User: The target is protein GrpE: MPDEVEDEVAEAVEEEAEANPVEALEARVAELEKKLQYSAAEMVNVRQRARRERSEGMRYGGMSMALRMLPLVDSLEKALESSNGDESDALREGVRLTLEGAKAALKAEGVTQIEVDSTFDPTNMEAIATVPAPEGCEPGSVIEVVEVGYMYHDRVLRAARVIVAEGE

The starting minibinder is: MSRRERRRRRRRRKRAILRNLDRAISTLEDIIAELSSNGVRRGALREMQRLLRQVRRVKRQLRRS

Predicted complex (target, then binder):
């Protein structure tokens, strides 16, 4: 019932438009102008989204490289630690200067070390074990940093892995 | 401690340092390959190449000692 009436009205409008070519062209122009407005709005939205995505990519696009630099720093720290024995001062200084250069390159990429004091913060730390609370240590406090954590700008790149005092 | 024990300890330390320097070199080579392939971040590429040369220099110093 409503569908049949709507169909008849649509047919009548179509027949009227064919009988009056100026009105048919004006209707088509109006339709195309509406389509153009929708397309223009869509392009604005697409451009705004692309600008936002590019800005985020420029700020955070180095995160993959930053993650790969962490084993570099870890290896150099281990080399420096191993050189604390009978090795020459010149060799130790060479390792130390290389490590400082790697840390400077990390910092230039927006990577900073997570500072860990006695306060456990689950947003940037992971407790991997607990030990009985030593004298003077509160339950749940950080006892030892097992693996150094890093931030990439304001994001956690790698959580610090810590040992905490048992909650008893 | 005997001279023989001191030489063994020194050799073990030298091997440990070499292992870690080799890991650092491998890591730098991987990073440089990635940076070279995409052509972006040329400043970072130069810095990684500089670090690689420096690690290789330290490794040569260790081998001579």
């Amino acid at each position: 019932m409503p569908d049949e009436v709507e169909d008849e009205v649509a047919e009548a409008v179509e027949e009227e438009a064919e009988a009056n070519p100026v009105e048919a062209l004006e209707a088509r122009v109006a339709e195309l102008e509406k389509k153009l407005q929708y397309s223009a709005a869509e392009m604005v939205n697409v451009r705004q989204r692309a600008r936002r995505e590019r800005s985020e990519g420029m700020r955070y696009g180095g995160m993959s490289m930053a993650l790969r630099m962490l084993p570099l720093v870890d290896s150099l720290e281990k080399a420096l630690e191993s050189s604390n024995g009978d090795e020459s001062d010149a060799l130790r200084e060479g390792v130390r200067l290389t490590l400082e250069g790697a840390k400077a390159a990390l910092k230039a990429e927006g990577v900073t070390q997570i500072e860990v004091d006695s306060t456990f913060d689950p947003t940037n730390m992971e407790a991997i074990a607990t030990v009985p609370a030593p004298e003077g240590c509160e339950p749940g406090s950080v006892i030892e940093v097992v693996e150094v954590g890093y931030m990439y700008h304001d994001r956690v790149l790698r959580a610090a892995r810590v040992i905490v005092a048992e909650g008893e | 401690m005997s001279r023989r024990e001191r030489r063994r300890r020194r050799r073990r330390r030298k091997r440990a340092i070499l292992r870690n320097l080799d890991r650092a070199i491998s890591t730098l080579e991987d990073i440089i390959a990635e940076l070279s392939s995409n052509g972006v971040r040329r400043g970072a590429l130069r810095e990684m190449q500089r670090l690689l040369r420096q690690v290789r220099r330290v490794k040569r110093q260790l081998r001579r000692s």

Model: All structures and outcomes here are computed predictions, judged at the binding interface, rather than measurements.

User: The first trial is Ala24Trp, in the binder's first helix, where alanine rests against target Leu76. What happens?

Model: It comes out far behind the starting design in the prediction, with no reliable placement on the target. Tryptophan is probably too bulky for this space. The start remains the working design.

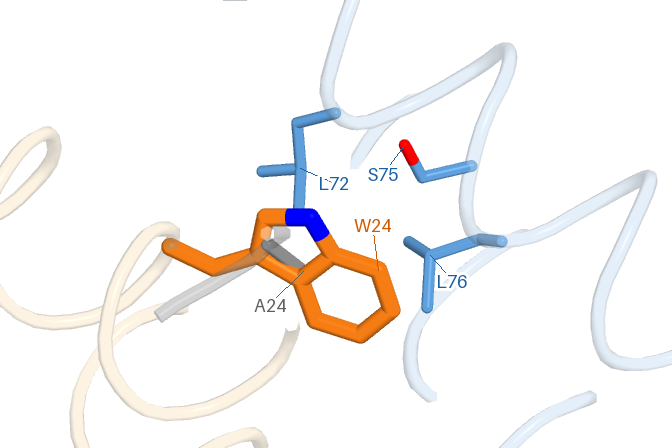
Ala24Trp beside target Leu72, Ser75 and Leu76, with the old side chain gray, the new one orange and target residues blue. The close-ups each come from a single predicted structure, whose polar contacts are dashed; the text follows the consensus of the predictions, so the two can differ.

User: What about Thr27Phe, a turn along, where threonine touches target Leu72?

Model: That comes out behind. Phenylalanine keeps the contact and also reaches target Pro71, so the contacts alone don't explain the setback.

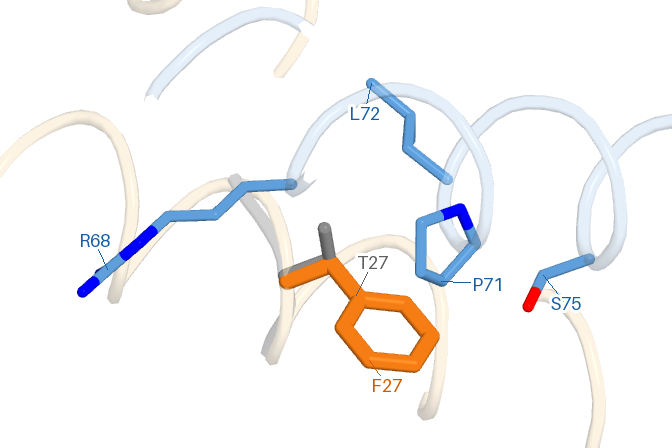
Thr27Phe with target Arg68, Pro71, Leu72 and Ser75.

User: And Ala24Asn/Gln54Asn? Ala24 meets target Leu76, while Gln54, in the second helix, touches and hydrogen-bonds to target Thr98.

Model: The pair comes out behind in the prediction. Asn24 trades target Leu76 for Leu72 and a hydrogen bond to Ser75. Asn54 still touches target Thr98 but loses the hydrogen bond. Among other shifts, binder Ile17 leaves target Ser82 and Ser83. A polar amide may sit poorly beside leucines, though neither edit is tested alone.

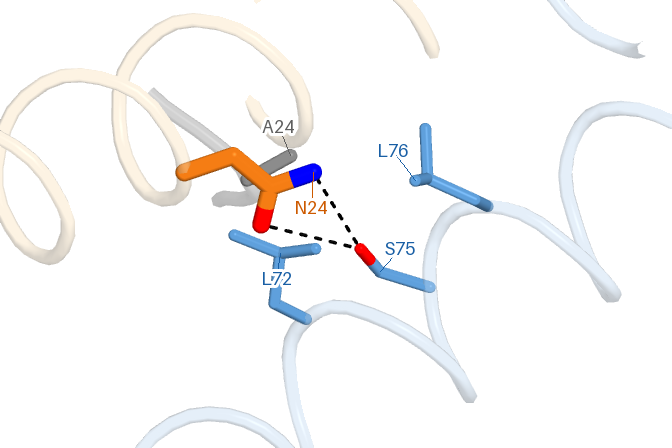
Ala24Asn with target Leu72, Ser75 and Leu76.

User: Ile31Met/Gln54Tyr changes that same glutamine, plus a first-helix isoleucine lying against target Met65, Arg68 and Met69. How does it fare?

Model: It comes out far behind, without a dependable bound arrangement. Flexible methionine may fill the patch less snugly than branched isoleucine, or tyrosine may crowd target Thr98.

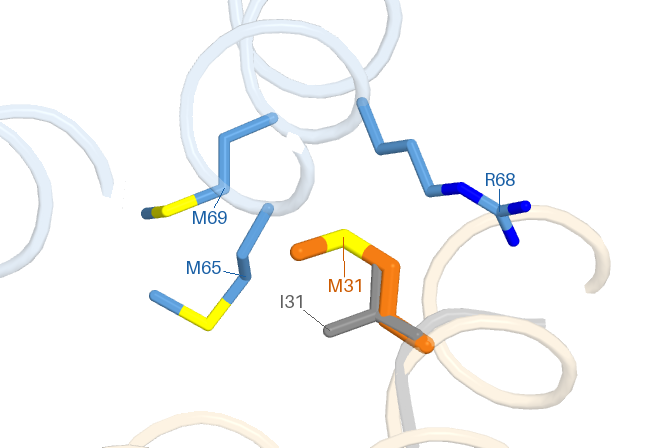
Ile31Met, laid onto the earlier design's pose, with target Met65, Arg68 and Met69.

User: In the second helix, Leu51 covers target Gly101 and Ala102. What does Leu51Lys do?

Model: The prediction puts it far behind. Lysine keeps target Gly101 but loses Ala102. These small residues offer a shallow, nonpolar surface, which probably cannot compensate a charged group for being drawn out of water.

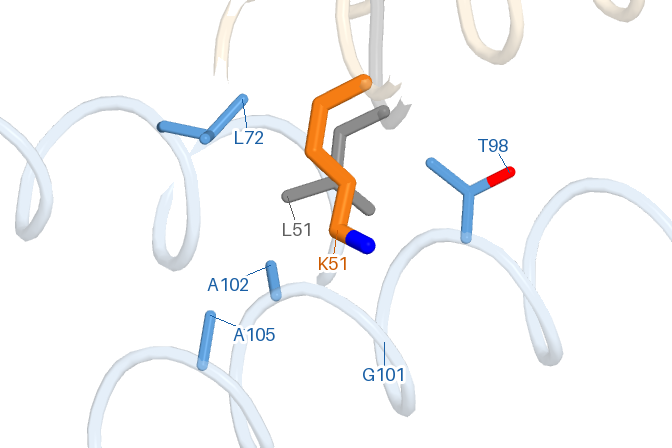
Leu51Lys with target Leu72, Thr98, Gly101, Ala102 and Ala105.

User: How about Gln61Ile, near the end of the second helix, where glutamine only grazes target Ala90?

Model: It comes out ahead in the prediction and joins the working design. Ile61 settles against target Leu91, and binder Asn20 gains contact with target Ser75. The added hydrophobic packing likely outweighs the loss of binder Gln54's hydrogen bond to target Thr98.

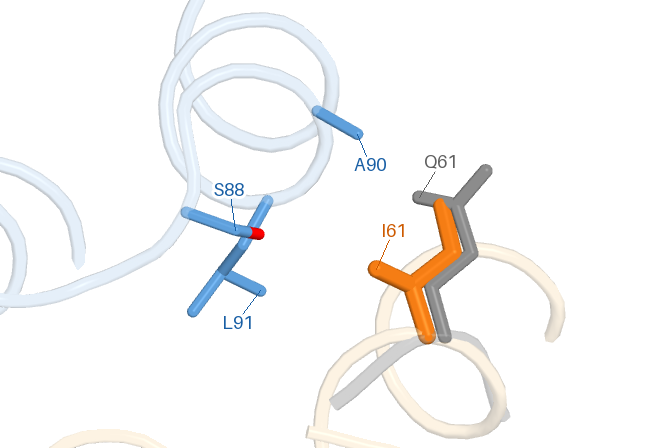
Gln61Ile with target Ser88, Ala90 and Leu91.

User: What of Glu34Ile/Val55Tyr? Glu34, in the first helix, forms a salt bridge with target Arg68, and Val55, in the second, brushes target Thr98.

Model: This comes out far behind the working design, and its placement is uncertain. Isoleucine cannot make the salt bridge, and tyrosine may be too large for valine's space. Either could be responsible.

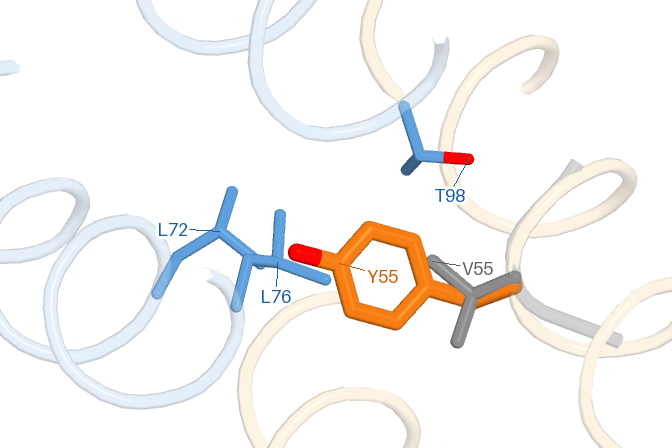
Val55Tyr, laid onto the earlier design's pose, with target Leu72, Leu76 and Thr98.

User: Arg41Gln/Leu51Val replaces the loop arginine paired with target Glu109 and the leucine over target Gly101 and Ala102. Where does that land?

Model: Far behind in the prediction, with no trustworthy model of the complex. Glutamine removes the charge pairing, while the shorter valine may fail to reach the target and is less suited to a helix. Their effects can't be separated here.

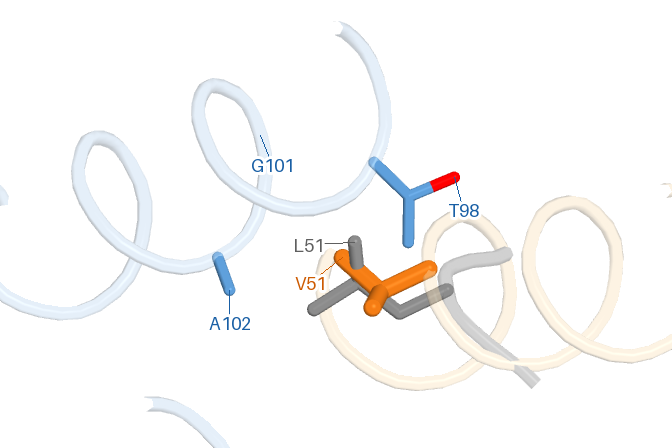
Leu51Val with target Thr98, Gly101 and Ala102.

User: And Ile17Val/Ile61Gln? Ile17, in the first helix, contacts target Ser82, Ser83 and Glu87, and Ile61 leans on target Leu91.

Model: The variant comes out far behind. Val17 keeps the serines but loses target Glu87, and Gln61 finds no lasting partner, although binder Gln54 regains its hydrogen bond. Undoing the earlier gain probably explains part of the drop, and shortening residue 17 may add to it.

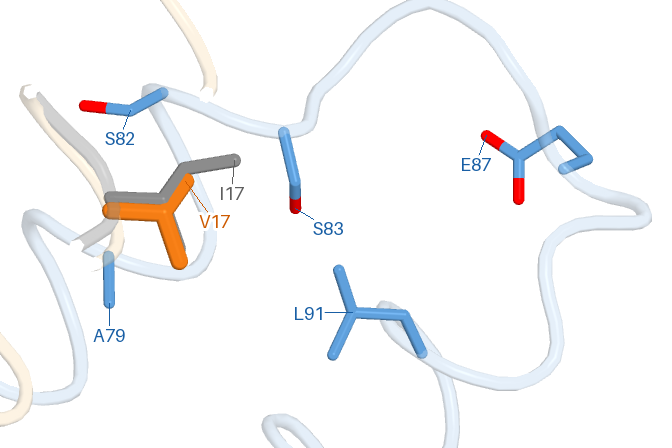
Ile17Val with target Ala79, Ser82, Ser83, Glu87 and Leu91.

User: Early in the working design's first helix, Arg13 lies against target Gly85. What follows from Arg13Tyr?

Model: It comes out far behind in the prediction. Tyrosine loses that contact and only skims target Ser82. A rigid aromatic ring may suit this polar, acidic target loop less well than a flexible polar side chain.

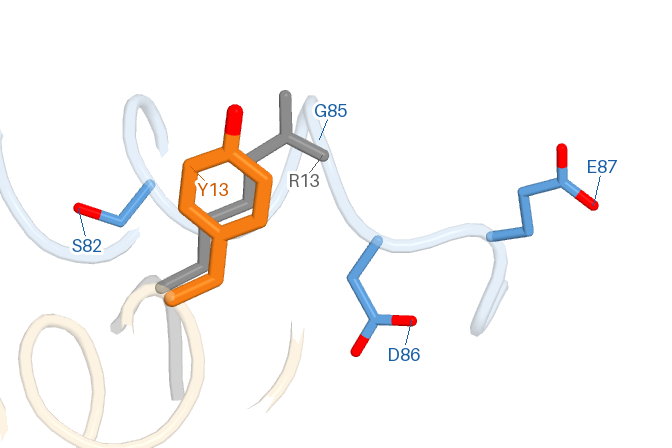
Arg13Tyr with target Ser82, Gly85, Asp86 and Glu87.

User: How does Leu28Tyr/Gln54His do? Leu28, in the first helix, meets target Leu72, and Gln54 now only brushes target Leu97 and Thr98.

Model: The pair comes out far behind, and the binder cannot be placed reliably. Tyrosine's larger ring and hydroxyl could disrupt a close fit between leucines, but histidine may contribute too.

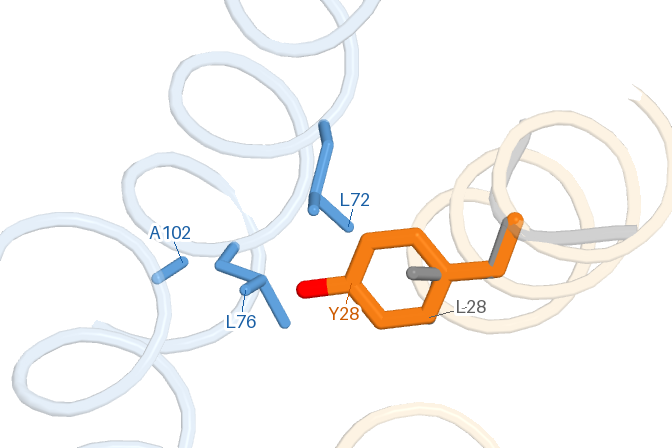
Leu28Tyr, laid onto the earlier design's pose, with target Leu72, Leu76 and Ala102.

User: What about Ile17Val/Leu62Ile? Ile17 touches target Ser82, Ser83 and Glu87, while Leu62, late in the second helix, touches target Leu91.

Model: It comes out far behind, with no convincing bound position. Both edits preserve hydrophobic character, so shape is the likelier issue: one removes a methyl group, and the other moves a branch closer to the backbone.

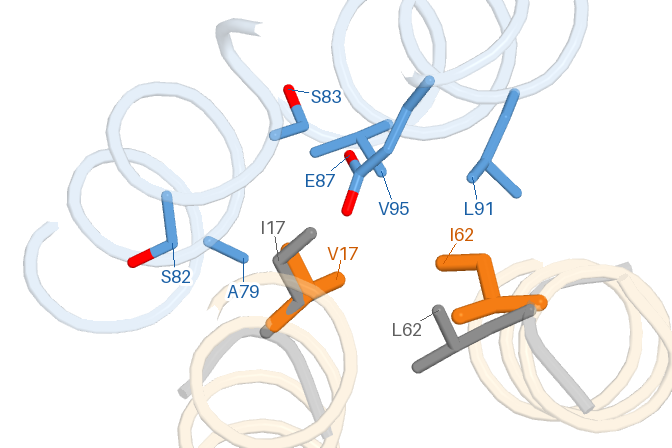
Ile17Val/Leu62Ile with target Ser82, Ser83, Glu87, Leu91 and Val95.

User: Arg13Gln returns to the arginine beside target Gly85. What is the result?

Model: It comes out about level in the prediction, so the working design keeps arginine. Gln13 lightly touches target Ser82, Asn84 and Glu87, while binder Arg10 reaches target Asp86. Set beside the tyrosine result, this suggests that flexibility and polarity matter more at position 13 than charge itself.

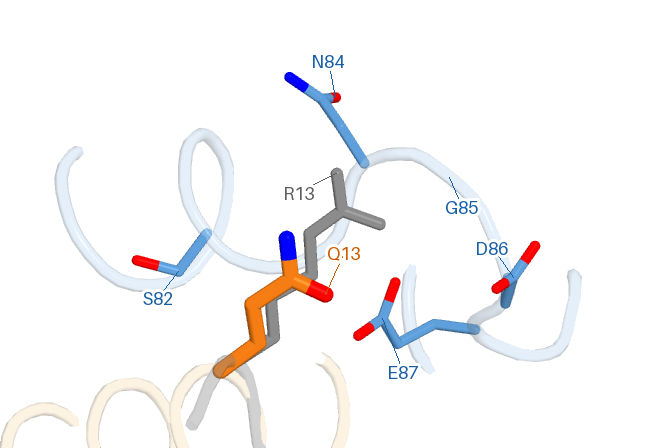
Arg13Gln with target Ser82, Asn84, Gly85, Asp86 and Glu87.

User: And Ala44Tyr/Leu62Phe, at opposite ends of the second helix? Ala44 sits against target Met65, and Leu62 against target Leu91.

Model: Together they come out far behind. Both keep their partners, with Tyr44 adding target Met69 and Phe62 adding target Glu87. Binder Glu34 also gains target Met65. These extra contacts don't explain the result, though one or both rings may fit awkwardly.

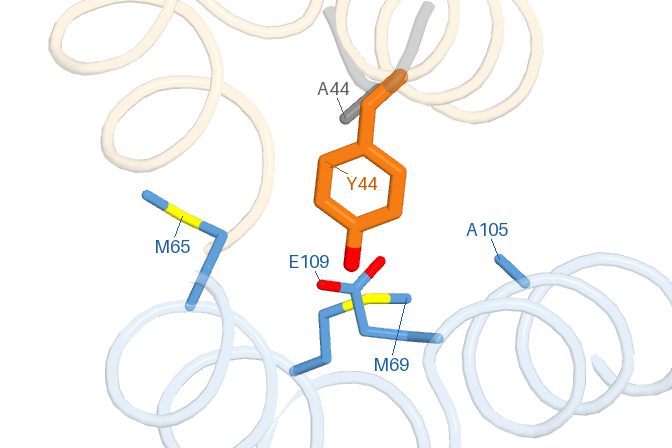
Ala44Tyr with target Met65, Met69, Ala105 and Glu109.

User: In the first helix, Leu21 grazes target Leu76 and Ala79, and Leu28 contacts target Leu72. How does Leu21Met/Leu28Met fare?

Model: The prediction leaves it far behind, with no settled placement. Methionine is hydrophobic but unbranched and more mobile, so the edits may loosen packing against the target or between the binder's own helices.

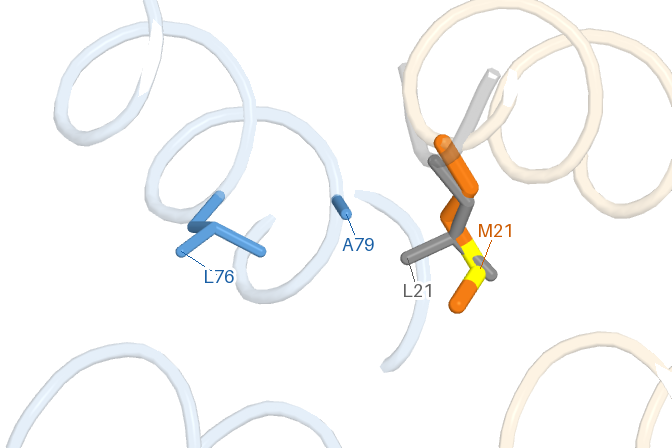
Leu21Met, laid onto the earlier design's pose, with target Leu76 and Ala79.

User: What happens with Val58Leu/Leu62Ala? In the second helix, Val58 rests on target Gly94, and Leu62 on target Leu91.

Model: This comes out ahead in the prediction, and both edits enter the working design. Leu58 spans target Leu91, Gly94 and Val95, while Ala62 still touches Leu91. Binder Arg13 gains contact with target Asp86, and binder Asn20 loses target Ser75. Leucine plausibly fills the hollow over the glycine while alanine makes room a turn away, but neither edit can be credited alone.

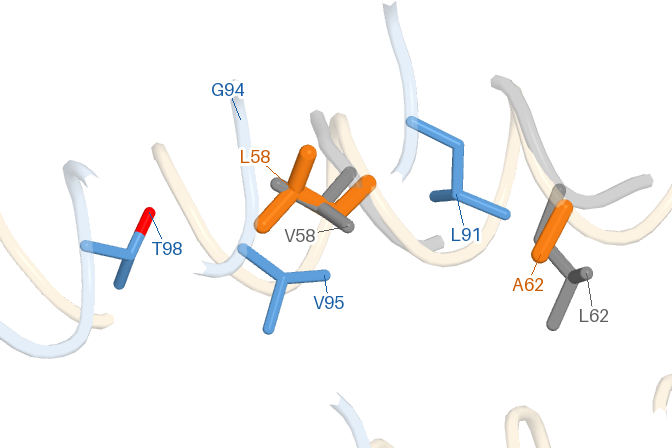
Val58Leu/Leu62Ala with target Leu91, Gly94, Val95 and Thr98.

User: How about Leu51Gln, at the leucine covering target Gly101 and Ala102?

Model: It comes out far behind the working design. Glutamine makes only glancing contact with target Thr98, Gly101 and Ala102. Along with the lysine trial and the paired valine trial, this suggests the site needs both leucine's reach and its nonpolar tip.

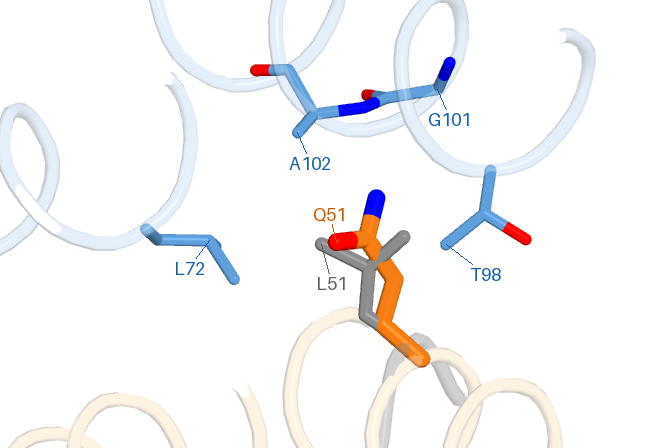
Leu51Gln with target Leu72, Thr98, Gly101 and Ala102.

User: And Arg10His/Ala44Leu? Arg10, in the first helix, has no consistent target contact, and Ala44 touches target Met65.

Model: The pair comes out ahead in the prediction, and both edits are kept. Leu44 contacts target Met69 and Glu109 in place of Met65, while His10 just brushes target Glu87. Binder Thr27 and Glu34 gain target Pro71 and Met65, respectively. Leucine may fill the space more comfortably than tyrosine, but each is tried alongside another edit, so the cause stays open.

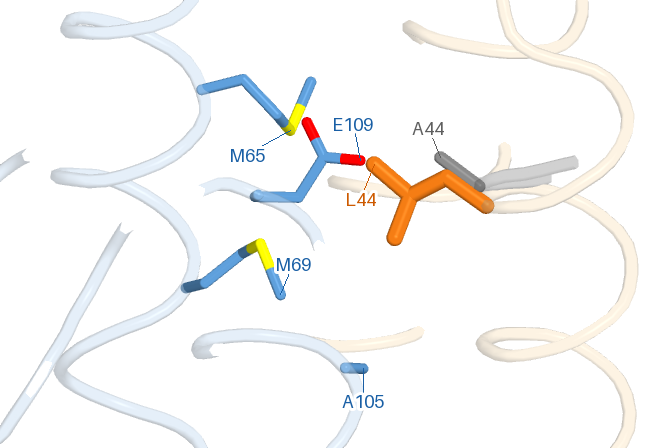
Ala44Leu with target Met65, Met69, Ala105 and Glu109.

User: Which design is best overall?

Model: The one carrying Arg10His/Ala44Leu/Val58Leu/Gln61Ile/Leu62Ala. It comes out far ahead of the start in the prediction, with a confidently modelled interface.

Its sequence is: MSRRERRRRHRRRKRAILRNLDRAISTLEDIIAELSSNGVRRGLLREMQRLLRQVRRLKRIARRS

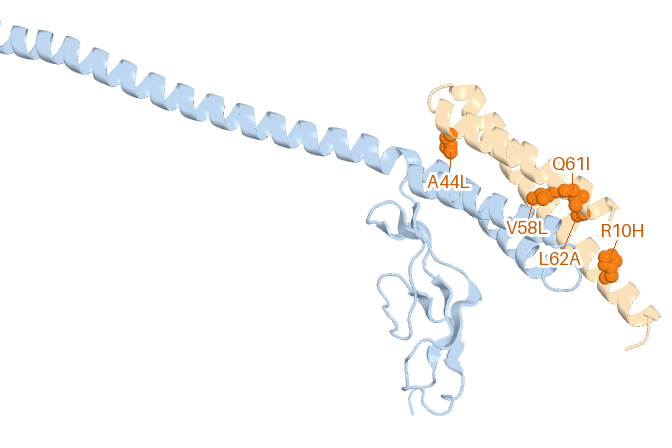
The whole final complex, with the target pale blue, the binder pale orange and side chains that differ from the start as orange spheres.

User: What does this target want from a binder?

Model: The predictions favor two helices presenting a closely fitted, mostly aliphatic face. On the first, Ile17 meets target Ser82, Ser83 and Leu91, and a small Ala24 fits against target Leu76. Binder Thr27 and Leu28 cover target Leu72, while binder Ile31 and Leu35 meet the patch around target Met65.

On the second, they favor nonpolar side chains with enough reach: Leu44 and Met48 against target Met69, Leu51 over target Gly101 and Ala102, and Leu58 and Ile61 around target Leu91, with a small Ala62 alongside. Leu51 and Ile61 have the most direct support, from single edits. The choices at 44, 58 and 62 rest on paired edits, and Leu35 and Met48 on modelled contacts alone.

At the edges, the favored design stays polar. Binder Arg41 pairs with target Glu109, and binder Arg13 with target Asp86 and Glu87, although glutamine at 13 does about as well where it is tried.

The predictions argue against aromatic rings at binder positions 13, 24 and 27, and every paired trial that introduces tyrosine or phenylalanine also falls far behind. They disfavor a charged or polar residue at 51 and suggest caution even with mild swaps, such as shortening Ile17 or replacing branched residues with methionine. They appear to reward matching the shape of the surface more than simply touching more of it.